Client: The target is a PqqD family protein from Nitrospirota.

Target sequence: MPEFPLTGSSSDPEQAIDPTRLDRTVLCTSSDVQGTTMDGETVLLDLRTGRYYTLNRLGSVIWEHCAGQSTIADIHTAICERFEVAPERALDDLVMVVNELLQEGLLEQERR

Starting binder: QPPPGSYEDEFRRGAVRRVPIDPFVRDRGLEEEFYRELRKVNKIKSRKEQQAASQALLEKFAPHFHSYAREIEAAEAAAQ

Co-folded model of the target and the binder:
Amino acid sequence: MPEFPLTGSSSDPEQAIDPTRLDRTVLCTSSDVQGTTMDGETVLLDLRTGRYYTLNRLGSVIWEHCAGQSTIADIHTAICERFEVAPERALDDLVMVVNELLQEGLLEQERR
Amino acid sequence: QPPPGSYEDEFRRGAVRRVPIDPFVRDRGLEEEFYRELRKVNKIKSRKEQQAASQALLEKFAPHFHSYAREIEAAEAAAQ
């Protein structure tokens, strides 16, 4: 399975999110990433790497809220509104997914 | 196993997936076209113009990427 190298000089602030600051941690989509929704799922293209990704319904809800104004806590609320899931489980899963998106360079934490 | 469409099913399938590496295995001319166009988009200096061009590139190829991803998911679901 050939893969492009993930590191270039483009980096990033790929820090994992701080679980003690979820009420004030804000995420933005990378300016190098475009997305479009098809059948309730999202296709992403990373212009920097030429990689593409799909987001399922859960990933699409998360991505939808990463426009630089929603905190992780806000996204957690949106998940709990859209899915039948225990809130504590949803929060743990959200953190895991967000860390994946940060590691891939698809999201960035907002810098002040 | 979790019912299709449930939260557990969505999470199990992977909320984000990097689609397997070679969506162009059946059409190398399409691969060349995609990467040629991607390089042009990456050279655009105007942010507004680059965003428009990148969206157009994605719209052109997204049906292919989506169809390939569904094919892979179907193959995984049928696996023994």

Consultant: All structures and binding effects here are predictions, so experiments might disagree.

Client: Binder Glu10 touches target Asn56 and Arg57, near Glu41; binder Ala15 touches target Asn56, Leu58 and Val97. Does Glu10Ser + Ala15Thr strengthen binding?

Consultant: No, predicted binding stays about the same. Ser10 escapes the like charge of Glu41 but loses Arg57, while Thr15 trades hydrophobic packing for another hydrogen bond to Asn56. These effects may cancel, and the starting design stays.

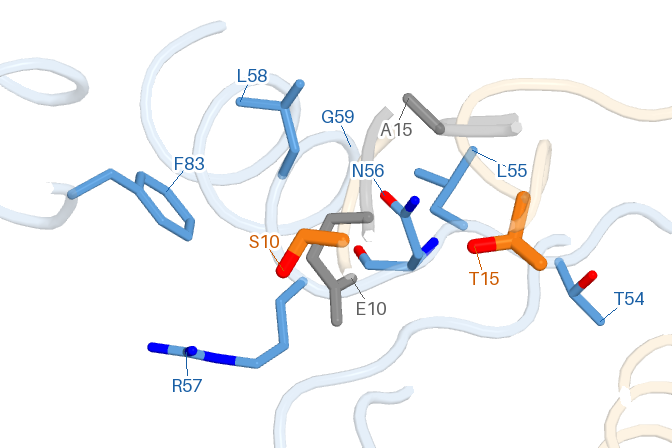
Glu10Ser + Ala15Thr near target Asn56, Arg57 and Leu58, with old side chains gray, new ones orange and target residues blue. Throughout, dashed lines are the polar contacts of just the one model drawn; the text counts only contacts that most of the models share.

Client: Binder Phe11 rests against target Leu58, Asp93 and Met96; binder Pro20 grazes target Tyr52. Does Phe11Trp + Pro20Leu make the binder stickier?

Consultant: No, it is modelled as about equally sticky and isn't kept. Trp11 also reaches target Val97, while Leu20 makes no lasting contact. Extra bulk seems to offer little.

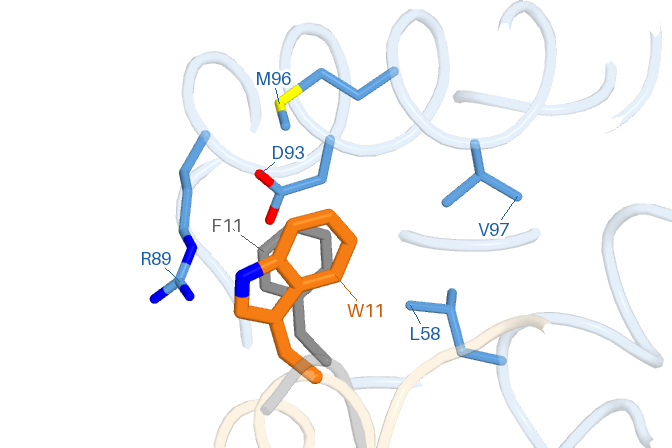
Phe11Trp beside target Leu58, Met96 and Val97.

Client: Binder Ala15 pairs its backbone with target Asn56, beside Leu58 and Val97. Ala15Lys would impair recognition. True?

Consultant: Not true; predicted recognition holds steady, so alanine stays. Lys15 exchanges those contacts for target Glu100, and binder Arg13 picks up Asn56, perhaps compensating.

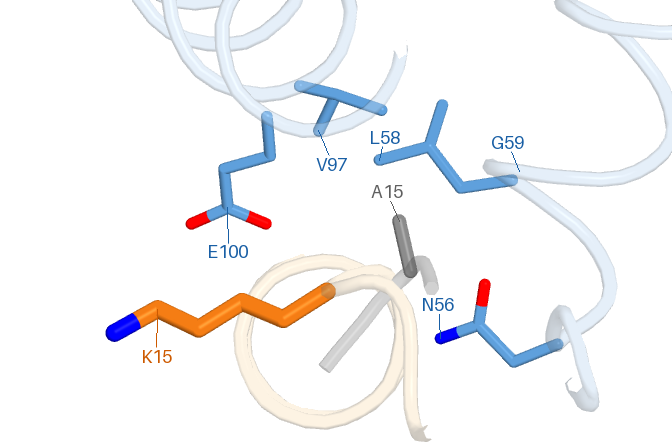
Ala15Lys with target Asn56, Val97 and Glu100.

Client: Binder Phe11 contacts target Leu58, Asp93 and Met96; binder Gln51 brushes target Gln34. What does Phe11Met + Gln51Arg do to binding?

Consultant: It enhances predicted binding, making this mutant the best design so far. Met11 keeps Leu58 and Asp93, and binder Arg51 hydrogen-bonds to the backbone of target Ser31. Methionine's flexibility or arginine's reach could help, but neither can be credited alone.

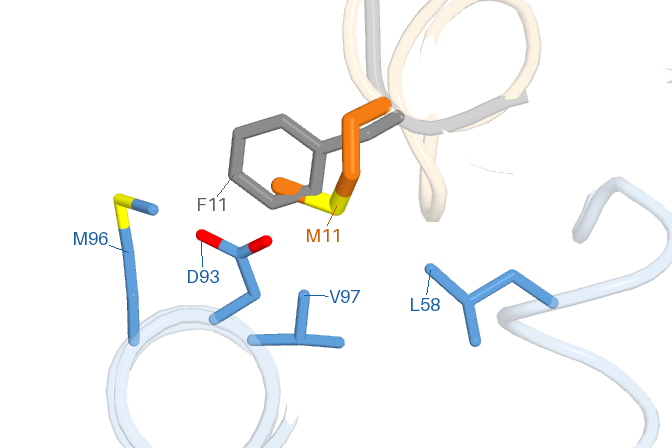
Phe11Met beside target Leu58, Asp93 and Met96.

Client: Binder Arg17, in the strand, pairs backbones with target Thr54. Is binding gained or reduced with Arg17Lys?

Consultant: Gained, in the prediction, and the edit carries forward. Lys17 makes the same pairing, so local contacts don't explain it. Elsewhere, binder Tyr7 reaches target Ile79, and binder Arg51 forms a salt bridge with target Asp32.

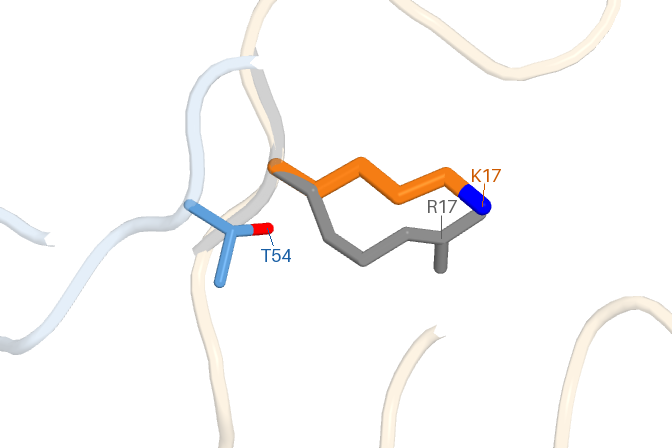
Arg17Lys next to target Thr54.

Client: Binder Phe34, in the third helix, leans on target Tyr52. Is Phe34Trp neutral for binding?

Consultant: No, it is predicted to be highly detrimental and is dropped. Trp34 meets target Leu45 instead, and the new Ile79 and Asp32 contacts vanish. The larger ring may shift how the binder sits.

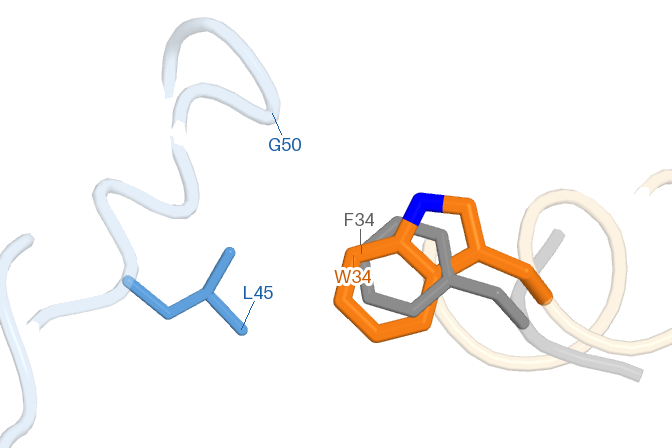
Phe34Trp near target Leu45 and Gly50, with the old binder laid onto the new pose.

Client: Binder Val19 pairs backbones with target Tyr52 and touches both it and Tyr53. Does Val19Tyr strengthen binding?

Consultant: Yes, computed binding strengthens, giving the best design so far. Tyr19 keeps the pairing and lies against target Tyr52 and Thr54. Binder Arg18 gains a salt bridge to target Glu104, and binder Ile21 reaches target Phe4 and Leu45. The broad ring may seat the strand better.

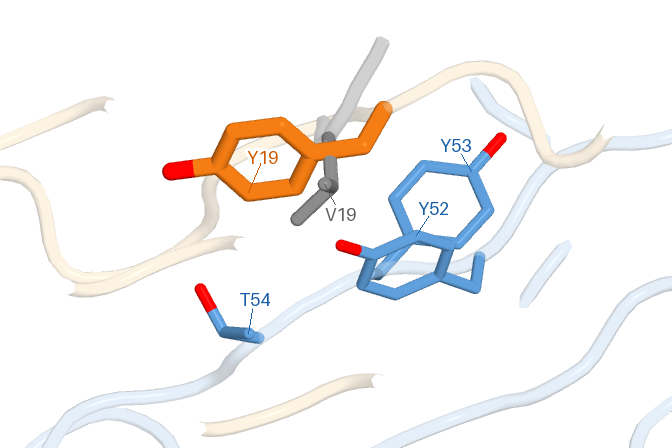
Val19Tyr against target Tyr52, Tyr53 and Thr54.

Client: Binder Tyr19 now covers target Tyr52 and Thr54. Does Tyr19Gln make the binder stickier?

Consultant: No, it is predicted to be far less sticky, so tyrosine stays. Gln19 retains both neighbors and adds a hydrogen bond to Thr54, but binder Ile21 loses its packing with target Phe4 and Leu45 and its backbone bond to Gly50. An extra polar bond apparently cannot replace the ring's support.

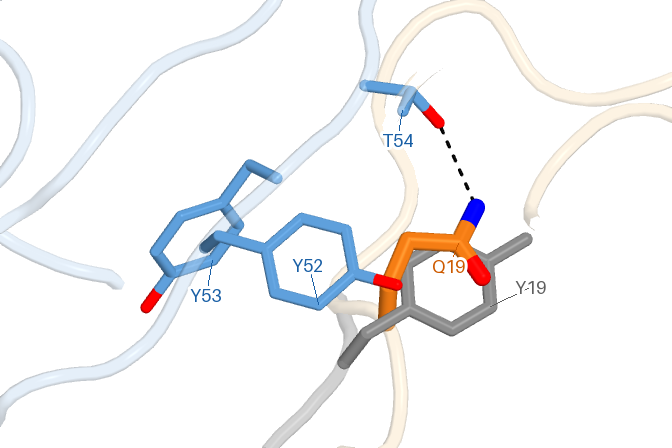
Tyr19Gln against target Tyr52, Tyr53 and Thr54.

Client: Binder Arg70, in the fourth helix, only skims target Glu41. Arg70Phe would impair recognition. True?

Consultant: True, modelled recognition is impaired, and arginine stays. Phe70 finds no stable partner. Losing a positive charge near Glu41, or exposing a hydrophobic ring, may be the cost.

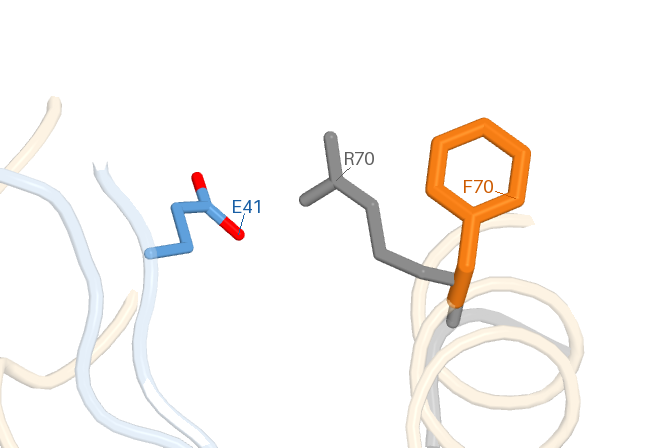
Arg70Phe near target Glu41.

Client: Binder Glu59 hydrogen-bonds to target Thr36; binder His66 bonds to target Glu41 and touches Met38 and Val43. Explain what Glu59Asn + His66Lys does.

Consultant: It leaves predicted binding unchanged and isn't kept. The shorter Asn59 hardly reaches Thr36, while Lys66 lies along Met38 and bonds to its backbone, possibly offsetting the losses.

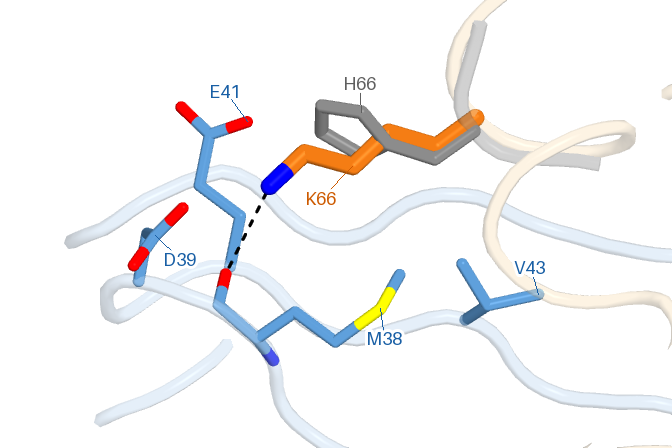
His66Lys among target Met38, Glu41 and Val43.

Client: Binder Ile21 nestles among target Phe4, Leu45, Gly50, Arg51 and Tyr52; binder His66 meets target Met38, Glu41 and Val43. Is binding gained or reduced with Ile21Leu + His66Tyr?

Consultant: Greatly reduced, by prediction, so both are dropped. Leu21 has no steady contact, while Tyr66 keeps Glu41 and Val43 but loses Met38. Isoleucine's branching may matter, though the bulkier tyrosine could also displace the binder.

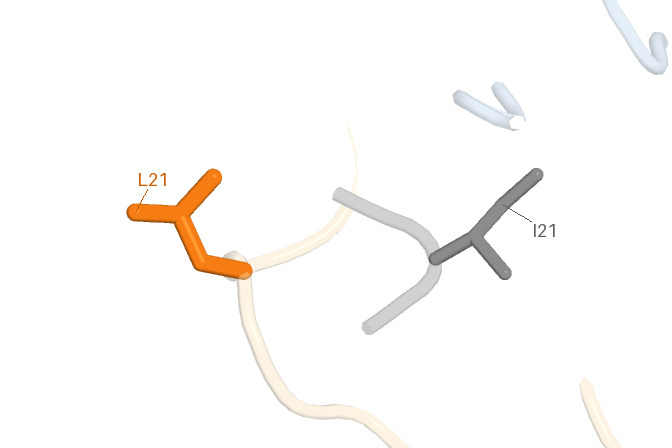
Ile21Leu, with the old binder laid onto the new pose and no target residue close enough to draw.

Client: Binder Pro20 lightly brushes target Gly50, Arg51 and Tyr52; binder Glu59 bonds to target Thr36. Is Pro20Asp + Glu59Gln neutral?

Consultant: Yes, neutral as modelled, and neither carries forward. Asp20 remains peripheral and Gln59 preserves the hydrogen bond, which seemingly needs no charge.

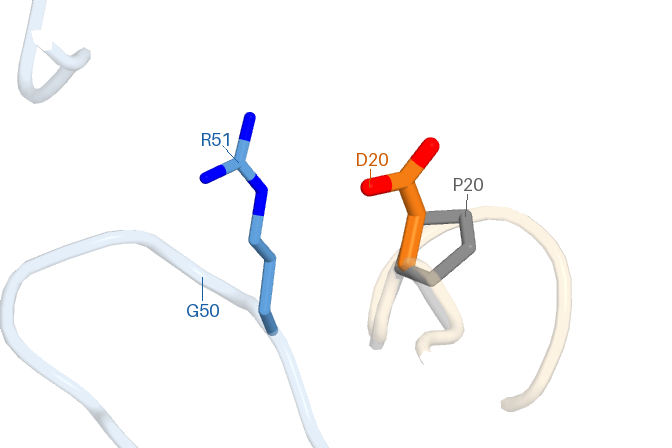
Pro20Asp near target Gly50 and Arg51.

Client: Binder Val16 sits against target Leu55, Glu100 and Leu101; binder Arg51 now just grazes target Ser31 and Gln34. Does Val16Asn + Arg51Gln strengthen binding?

Consultant: No, predicted binding gets much weaker, and the pair is dropped. Asn16 still meets both leucines, Gln51 stays marginal, and several contacts with target Phe4 disappear. A polar amide in a hydrophobic patch is a plausible cause, though losing arginine may contribute.

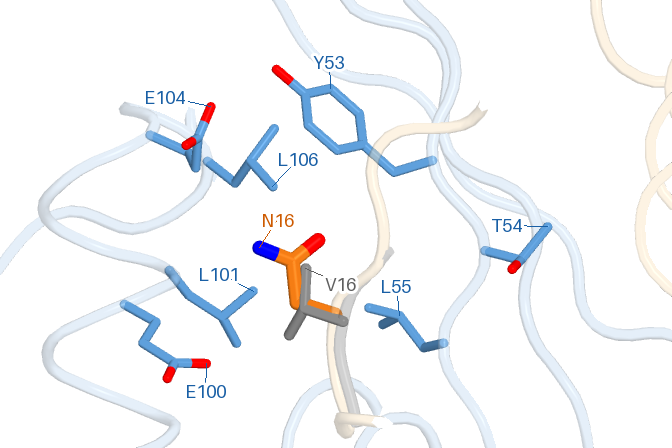
Val16Asn among target Leu55, Glu100 and Leu101.

Client: Binder Met11 touches target Leu58 and Asp93. Does Met11Ile make the binder stickier?

Consultant: No, it is expected to be about equally sticky, so methionine stays. Ile11 keeps only Asp93, suggesting this position tolerates different hydrophobic shapes.

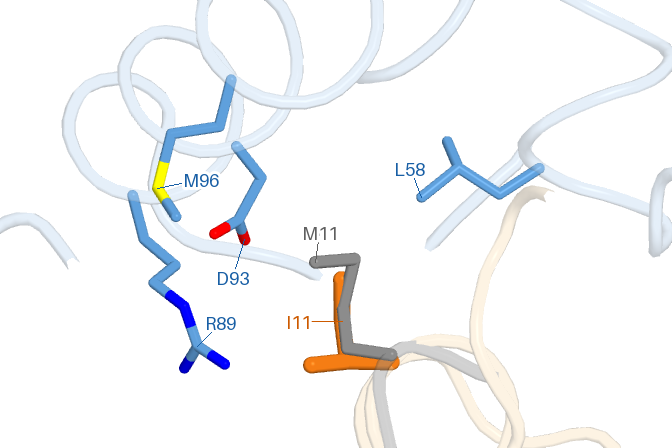
Met11Ile beside target Leu58 and Asp93.

Client: Binder Leu58 covers target Gln34, Gly35, Thr36, Val43 and Leu45; binder Arg70 skims target Glu41. Leu58Lys + Arg70Ile would impair recognition. True?

Consultant: True, predicted recognition suffers badly, and neither is kept. Lys58 bonds to the backbone of target Asp32 and touches Gln34 and Leu47, while Ile70 has no lasting partner. Charge probably suits the Val43 and Leu45 patch poorly, but replacing Arg70 was also costly on its own with phenylalanine.

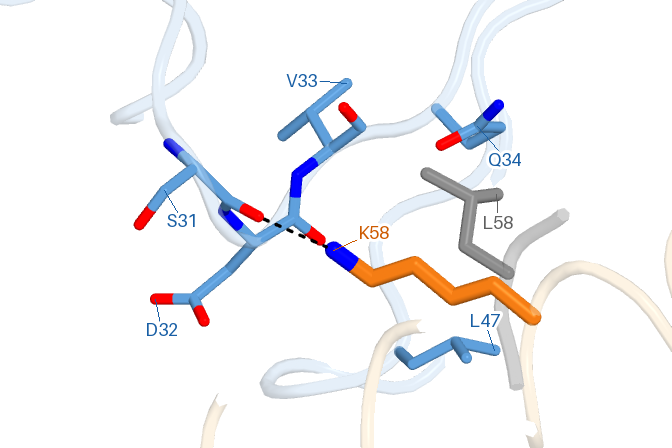
Leu58Lys near target Asp32, Gln34 and Leu47, with the old binder laid onto the new pose.

Client: Binder Phe65 presses on target Val43, Leu45 and Tyr52. What does Phe65Met do to binding?

Consultant: It enhances computed binding, and this becomes the best design so far. Met65 keeps Val43 and Tyr52, and binder Ala62 gains contact with Val43. A flexible side chain may let the fourth helix settle more snugly.

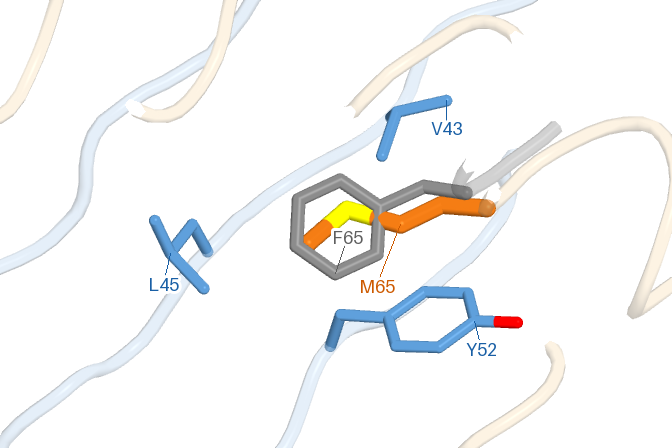
Phe65Met with target Val43, Leu45 and Tyr52.

Client: Binder Glu59 bonds to target Thr36; binder Ala62 touches target Met38 and Val43. Is binding gained or reduced with Glu59Ile + Ala62Gly?

Consultant: Neither; predicted binding is unchanged, and the pair isn't kept. Both new residues make only faint contact. A new salt bridge from binder Arg47 to target Asp32 may compensate.

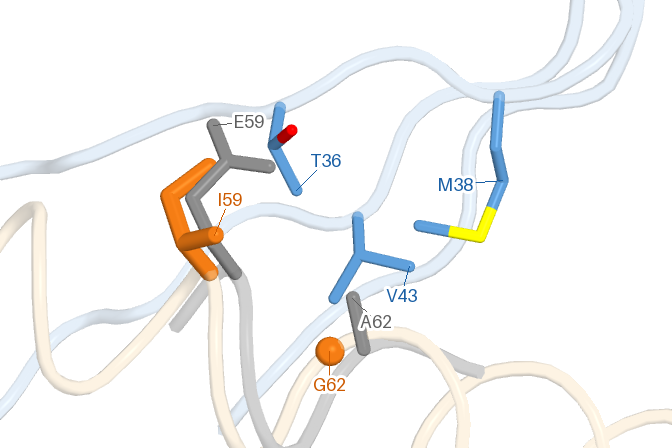
Glu59Ile + Ala62Gly near target Thr36, Met38 and Val43.

Client: Which design is best overall?

Consultant: The one carrying Phe11Met + Arg17Lys + Val19Tyr + Gln51Arg + Phe65Met. It is predicted to bind far better than the start, with a confidently modelled interface.

Its sequence: QPPPGSYEDEMRRGAVKRYPIDPFVRDRGLEEEFYRELRKVNKIKSRKEQRAASQALLEKFAPHMHSYAREIEAAEAAAQ

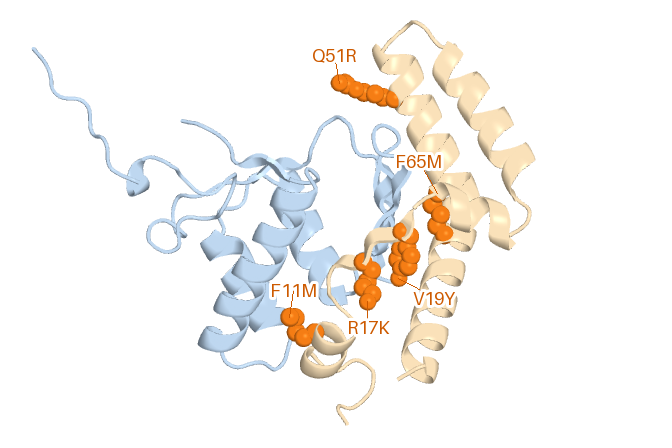
The final complex, with the target pale blue, the binder pale orange and side chains that differ from the start as orange spheres.

Client: What does this target want from a binder?

Consultant: The predictions favor backbone pairing from binder positions 15, 17, 19 and 21 to target Asn56, Thr54, Tyr52 and Gly50. Along that stretch they prefer lysine at 17, tyrosine at 19 and, judging from paired edits, branched hydrophobic Val16 and Ile21.

They also favor hydrophobic binder Leu58 and flexible Met65 around target Val43, with binder Arg70 retained near target Glu41. In the first helix, binder Tyr7 and Glu8 engage target Asp93 and Arg89, though no edit tests them. Binder position 11 accepts several hydrophobic side chains, and 20 and 59 appear tolerant.

The predictions disfavor tryptophan at binder position 34, glutamine at 19, phenylalanine at 70, and probably polar or charged side chains at 16 and 58.